Design review of a nanobody against a Weissella restriction endonuclease subunit S

The starting design is a 119-residue nanobody (VHH) set against restriction endonuclease subunit S from Weissella, whose sequence here may be a single domain. Both chains are numbered sequentially, with no antibody numbering scheme. Every structure, and every gain, loss or tie in binding, is computed rather than measured.

Target sequence: MQLGDLMTFKSGEVVTRLAQRSPLKTASGDFRLYDMSVFASESGEAGRNDEPRYLDMADGLVPMPADSVVLAIVGGRMTLSKGVDSDRKPYILDSNFSWIQTDETRLDAGYLVYWFNESADAKRLIHAAVTGTTMPKLSLKSITEFEINLPPIKVQQKIGRLYQLMRQRRQLIQRREQLFTELTLASLADATHKEKK

Starting design: QVKLEESGGGLVQAGRSLRLSCAASEHTESVSRLGWFRQAPGKERESVAVILVETDRTSYADSVKGRFTISRDNAKKTLYLQMNSLKPEDTAVYYCAARLSIFTEWGSWGQGTQVTVSS

Backbone model:
Amino acid sequence: MQLGDLMTFKSGEVVTRLAQRSPLKTASGDFRLYDMSVFASESGEAGRNDEPRYLDMADGLVPMPADSVVLAIVGGRMTLSKGVDSDRKPYILDSNFSWIQTDETRLDAGYLVYWFNESADAKRLIHAAVTGTTMPKLSLKSITEFEINLPPIKVQQKIGRLYQLMRQRRQLIQRREQLFTELTLASLADATHKEKK
Amino acid sequence: QVKLEESGGGLVQAGRSLRLSCAASEHTESVSRLGWFRQAPGKERESVAVILVETDRTSYADSVKGRFTISRDNAKKTLYLQMNSLKPEDTAVYYCAARLSIFTEWGSWGQGTQVTVSS
């Protein structure tokens, strides 16, 4: 069974073409440009802290649907996305990303994210799809042709939920470690000042 | 929480049609997906049809494709399942459910409505 038969999907446009439709802005806008920093935030992965970029509404600009899977072609990873940022602005995807909505009678979105990111089968398929290219770049077409064997939908839902909980737990641990580091360094700085009379 | 209530079940001859309704009986929340499920005696509950609220994109289990249609009426906040060309194997308790987001499990299950298809 091929993934493409289990999903509806669309790639974003090249960012220069998006900019021709609506100039990129840094302060605010109707839509937020989905970039690797947004992907890292949603997936709980390490990422760059790029400045947010926005676009105002214009003909031909269509945000991704809410509650979608996002595929990052570079790096070959997926995440669940609410489809809006913290200010409830919808996302516009560029060509590095695609949105996916699964046929939920057969394929759970959380299970798809788990399978694609973590399974040995997906890793082998990704490696095969990028072999022999000048730049190791996965295509959406290649991904839609991946063969997948599905457990029953109830099993998929449990696996997908556990994977999301694992990701959420990892994010909380990382936040706790960051806060502990910040507090410790502040305490050390205070001790240095107290030693200097 | 949203409460969902199914109606429209009954006894019907094979080859005939039924229409199930699912109405919200309490305060309605914004949900991402709505769906119909069924459970036959001695079997696991299975997905029958799902509709994505934002886009109205639908999906169906293979066993019901071409025979069943999921739809909704936004004004009445009602979900429907049109079941045509019914078969004895469609006999089950039918449930509607809502999913608030792809980050949550299916929930707000109704009590179910029995559909019995006689040959």

The binder sits across a patch of strands and loops with helices at its edge. In CDR3, I102 lies against the target's D67, S68, L80 and A109, and F103 against its L80, S81 and K82. R33 in CDR1 and R99 in CDR3 form salt bridges with the target's E104, and R99 also reaches its D108. CDR2 runs past the target's P65, A66, Q101 and T8, while framework residues E44 and D62 pair with the target's K154 and R106.

The first step, R57I in the binder's CDR2, gives what is likely a better binder than the starting design. The arginine rests on the target's T8 and hydrogen bonds to its Q101, whereas isoleucine keeps only the T8 contact. Elsewhere, binder R33 picks up a bond to Q101, T55 meets the target's P65, and the backbone of I102 bonds to the target's D67, though I102 loses touch with the target's A109. A compact hydrophobic side chain may cover the threonine at less cost than a long, flexible, charged one. This becomes the working design.

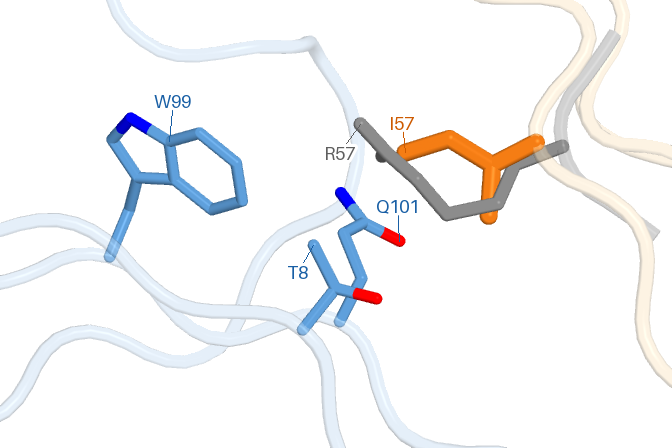
R57I near target T8, W99 and Q101, with the old side chain gray, the new one orange and target residues blue. Only one of the repeated predictions is pictured each time, with dashes for its possible hydrogen bonds; a bond that most other predictions lack is treated as absent in the text.

For R33L+S59H+S101D, the computed result is much weaker binding. The variant cannot be placed reliably on the target, so only the old contacts are informative. Leucine cannot reproduce R33's salt bridge to target E104 or its hydrogen bonds to target D67 and Q101. Histidine adds bulk where CDR2's S59 meets target D103, and aspartate at CDR3 position 101 brings a negative charge close to the acidic D67. Any of these could contribute, and none is kept.

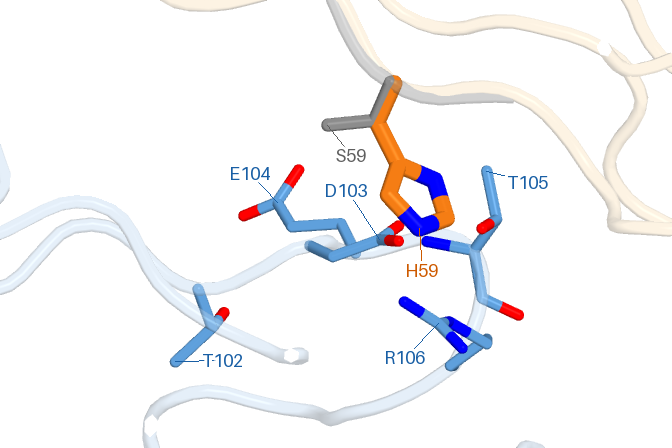
S59H, overlaid on the earlier design's pose, with target T102, D103, E104, T105 and R106.

F103S pushes predicted binding sharply downward and leaves no dependable pose. In the working design, this CDR3 ring lies across the target's L80, S81 and K82. Serine is too small and polar to cover a leucine and the hydrocarbon stem of a lysine. Since this is the only change, the ring appears to be an anchor, and F103 stays.

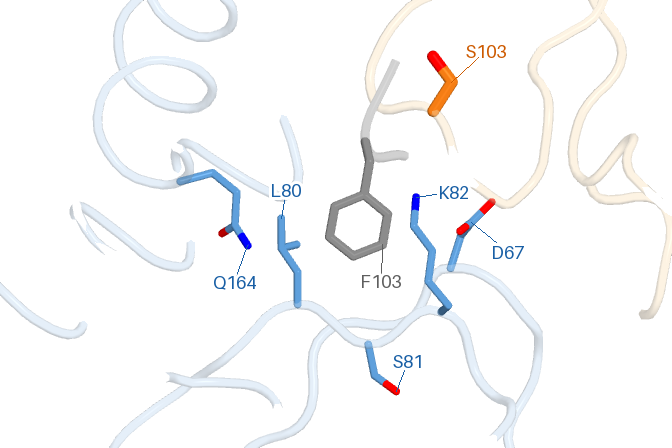
F103S with target D67, L80, S81, K82 and Q164.

Per the model, E54F+I102V+F103M probably impairs recognition of the target severely, and no clear binding arrangement emerges. Phenylalanine replaces a CDR2 glutamate that touches target P65 and bonds to the backbone of A66. Valine shortens the side chain lying against target D67, S68 and L80, and methionine trades the neighboring flat ring for a flexible chain. CDR3 remains hydrophobic, so its exact shape may matter, but the change at 54 could equally be responsible. The working design stands.

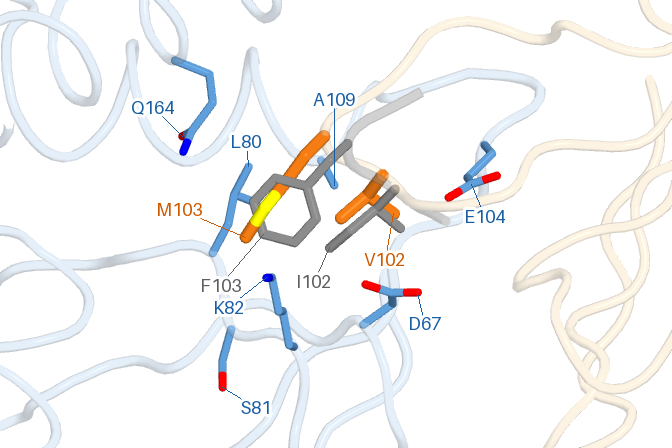
F103M and I102V among target D67, L80, S81, K82, E104 and A109.

I102G is expected to weaken binding greatly, and the complex becomes too uncertain to read. Glycine could in principle keep the backbone hydrogen bond to target D67, but it has nothing to lay against D67, S68 and L80, and it makes CDR3 more flexible. The isoleucine side chain thus looks like another anchor and is retained.

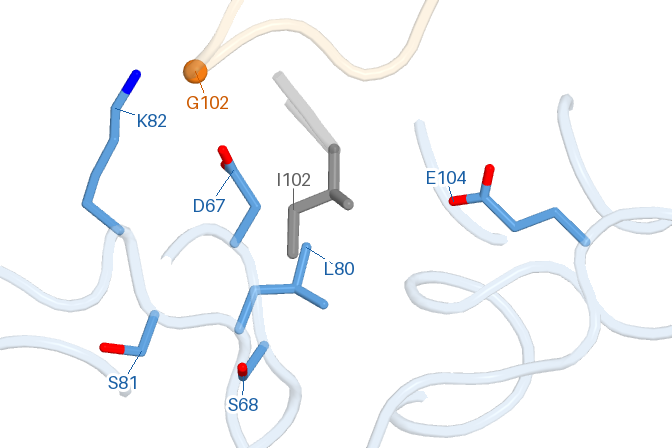
I102G, overlaid on the earlier design's pose, with target D67, S68, L80, S81, K82 and E104.

With R33M, the binder is likely far poorer than the working design, and its position on the target is unresolved. Methionine has much of arginine's reach, but it cannot form the salt bridge to target E104 or donate hydrogen bonds to Q101 and the D67 backbone. This suggests that the charged, polar tip is what counts, and that R33L could have been enough to spoil the second step. R33 stays.

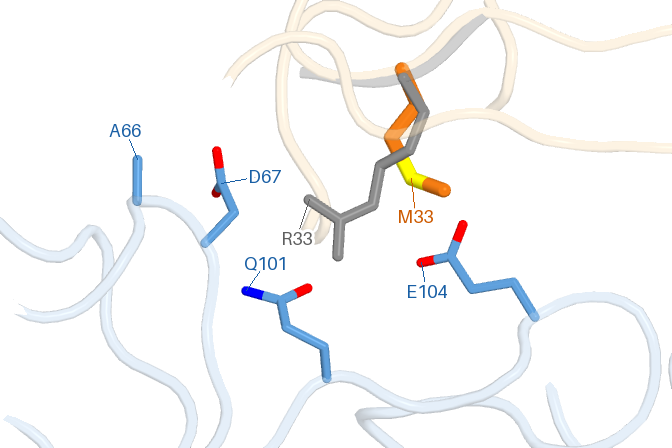
R33M, overlaid on the earlier design's pose, with target A66, D67, Q101 and E104.

Computed for L52Y+R99K+E105D is tighter binding to the target. In CDR2, L52 touches only target Q101, while tyrosine spans Q101 and E104 and hydrogen bonds to the backbone of T102. In CDR3, lysine at 99 preserves the salt bridge to target E104, and neither acid at 105 makes a lasting contact at this stage. Binder T55 gains a bond to Q101 and I102 regains target A109, while S32 and R33 lose bonds to target D67 and Q101, respectively. The tyrosine, with both a broad ring and a hydroxyl, is the most visible gain, though its effect is not isolated. All three changes enter the working design.

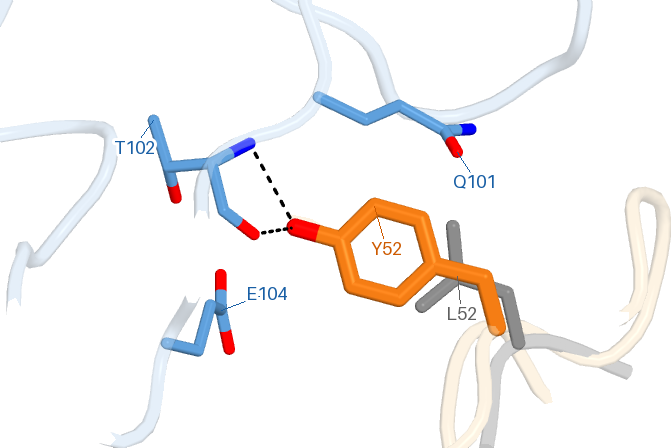
L52Y beside target Q101, T102 and E104.

I102T+F103Y moves predicted binding downward. Threonine keeps the backbone bond to target D67 and contact with D67 and L80, but no longer reaches S68 or A109. Tyrosine preserves the ring's contacts, adds target Q164, and hydrogen bonds to the backbone of L80 and K82. Binder Y52 gains a bond to target E104, while R33 loses its bond to the D67 backbone. The added hydrogen bonds may not repay the loss of hydrophobic bulk at 102, although the tyrosine could carry a cost of its own. Neither change is adopted.

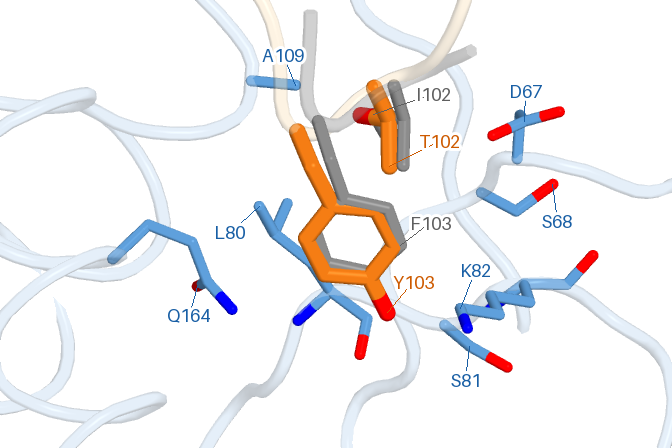
F103Y and I102T with target D67, S68, L80, S81, K82, A109 and Q164.

In the model, S32G+Y52W+E54L probably does heavy damage to recognition, leaving no trustworthy pose. Glycine removes the CDR1 side chain resting on target D67. Tryptophan is bulkier than tyrosine and lacks the hydroxyl that can bond to the T102 backbone, and leucine cannot take over the hydrogen bond from binder position 54 to target A66. The causes cannot be separated, and all three changes are dropped.

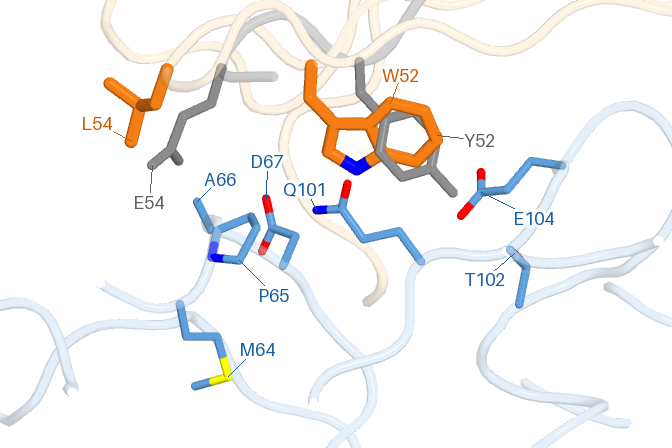
Y52W and E54L with target P65, A66, D67, Q101, T102 and E104.

Y52P+I57R+L100E is expected to weaken binding greatly. Proline only grazes target Q101, giving up the tyrosine's contacts with T102 and E104, and may distort CDR2. Arginine returns to target T8, reversing an earlier favorable change. Glutamate at 100 in CDR3, where leucine had no regular partner, brushes the like-charged target D67. Binder S32 regains its bond to D67 and E54 shifts from target P65 toward A66, but T55 loses its bond to Q101. Each change has a plausible cost, and the working design is unaltered.

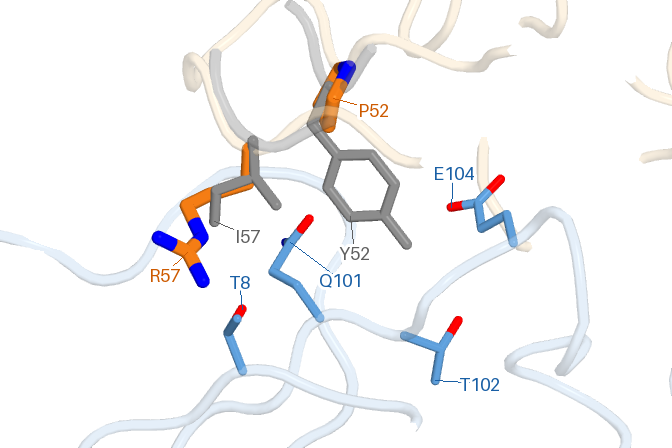
I57R and Y52P with target T8, Q101, T102 and E104.

I102Y+F103D likely makes a far poorer binder than the working design, with no settled placement on the target. Tyrosine may be too large for the space that isoleucine occupies among target D67, S68, L80 and A109. Aspartate might seem a partner for target K82, but it removes the ring covering L80, S81 and K82, a loss that was already costly with serine. Both changes are discarded.

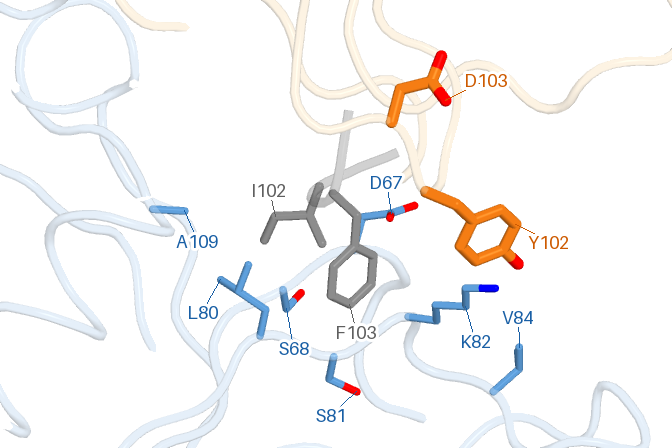
I102Y and F103D, overlaid on the earlier design's pose, with target D67, S68, L80, S81, K82 and A109.

The calculation for S32H+E54I gives much weaker binding and no reliable complex. Histidine may crowd target D67, where the small serine fits, and isoleucine offers no polar group to the A66 backbone. Every hydrophobic replacement at binder position 54 so far belongs to a much poorer variant, but always alongside other changes, so the case against them is only suggestive. Neither change is carried forward.

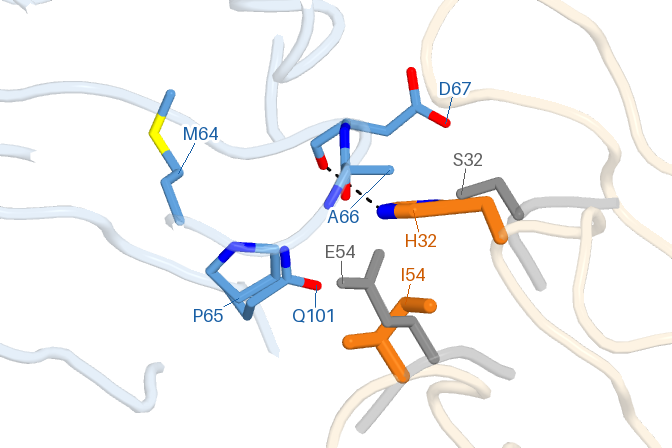
S32H and E54I with target M64, P65, A66, D67 and Q101.

E54S pushes predicted binding upward. Serine keeps the contact with target P65 and the bond to the A66 backbone, sits more closely against A66, and adds a hydrogen bond to Q101. Nearby, binder Y52 bonds to target E104 and T55 settles against Q101, although R33 loses its bond to the D67 backbone and F103 its contact with target S81. A short, neutral hydroxyl plausibly lets CDR2 sit closer and removes a negative charge from the neighborhood of D67. S54 joins the working design.

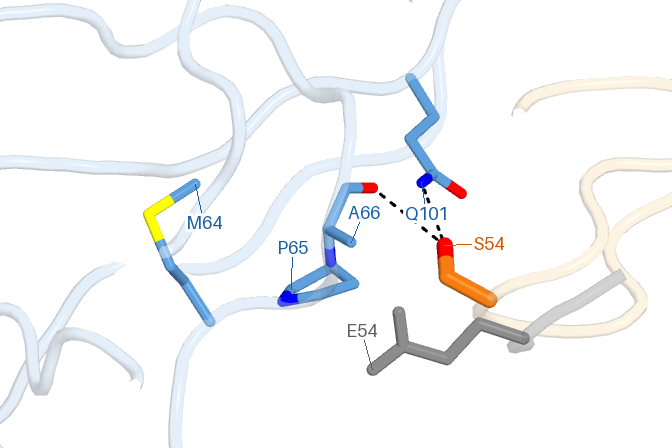
E54S with target M64, P65, A66 and Q101.

According to the model, V31L+V53T probably enhances recognition of the target. Neither position, in CDR1 and CDR2 respectively, touches the target consistently before or after, and the only difference at the interface is that binder I102 loses target A109. The contacts do not explain the gain, which might come from the shaping of the loops. Both changes are kept.

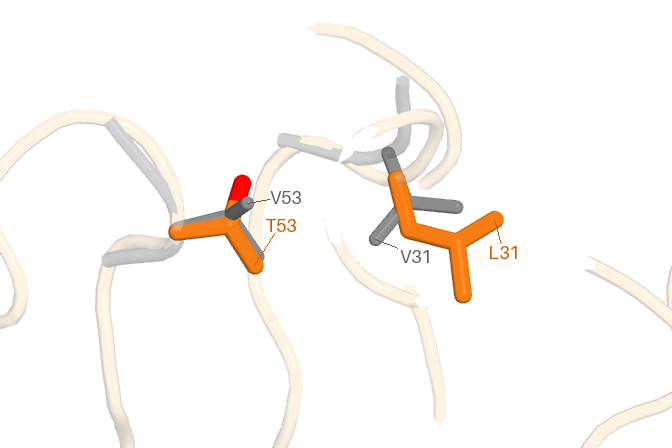
V31L and V53T, with no target residue close enough to be drawn.

S32K+R33T+K99R is expected to weaken binding greatly. Lysine at 32 still leans on target D67 but forms no salt bridge with it, and arginine at 99 pairs with target E104 and D108 just as lysine does. Threonine at 33 loses its hold on E104 altogether. Binder Y52 also loses a bond to target T102, while I102 and F103 recover target A109 and S81. Given the result for R33M, losing the arginine is the likeliest cause, and more positive charge nearby does not appear to compensate. The changes are rejected.

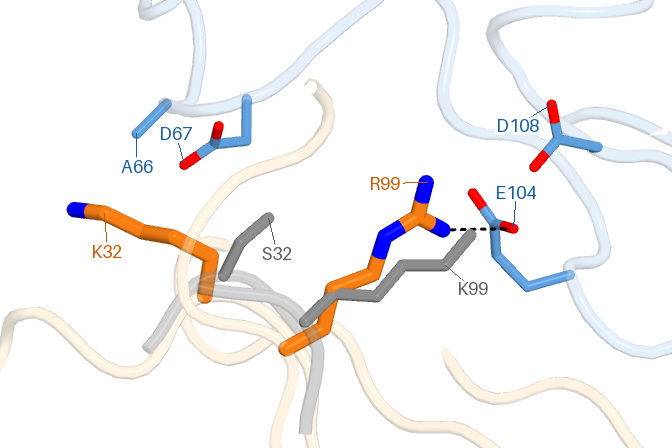
K99R and S32K with target A66, D67, E104 and D108.

The best design overall is therefore the working design carrying V31L+L52Y+V53T+E54S+R57I+R99K+E105D. It is predicted to bind far better than the start, and its interface is modelled with confidence.

Final design: QVKLEESGGGLVQAGRSLRLSCAASEHTESLSRLGWFRQAPGKERESVAVIYTSTDITSYADSVKGRFTISRDNAKKTLYLQMNSLKPEDTAVYYCAAKLSIFTDWGSWGQGTQVTVSS

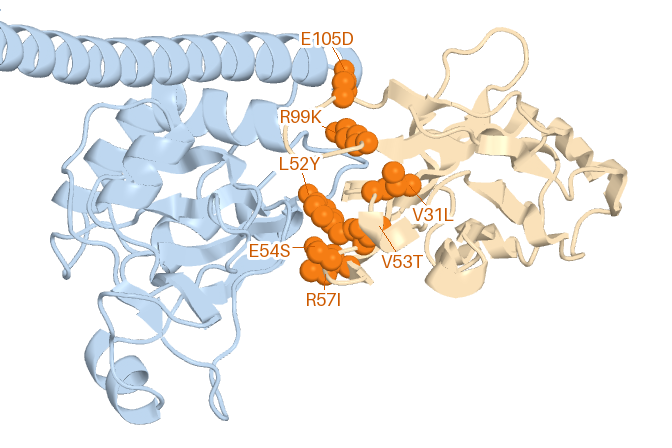
The whole final complex, with the target pale blue, the binder pale orange and side chains that differ from the start as orange spheres.

The predictions favor a binder that sets hydrophobic side chains against the target's L80 and its neighbors: isoleucine at 102, beside D67 and S68, and phenylalanine at 103, beside K82 and Q164. They also favor positive charge facing the target's E104 and D108, with arginine at binder position 33 and lysine or possibly arginine at 99. The salt bridge from R33 seems its essential feature, since its other hydrogen bonds disappear in steps that improve the design.

In CDR2, the favored pattern is tyrosine at 52 over the target's Q101, T102 and E104, small hydroxyl side chains at 54 and 55 toward its A66 and Q101, and isoleucine at 57 against its T8 and W99. At the rim, binder D62 pairs with target R106, and D105 pairs with target R161 despite lying near the acidic D108, though neither pairing is tested alone. The clearest things to avoid are stripping the hydrophobic side chain from 102 or 103 and removing the charge at 33. On weaker evidence from combined changes, the predictions also disfavor replacing S32 or Y52, putting a hydrophobic residue at 54, and adding acidic residues near the target's D67.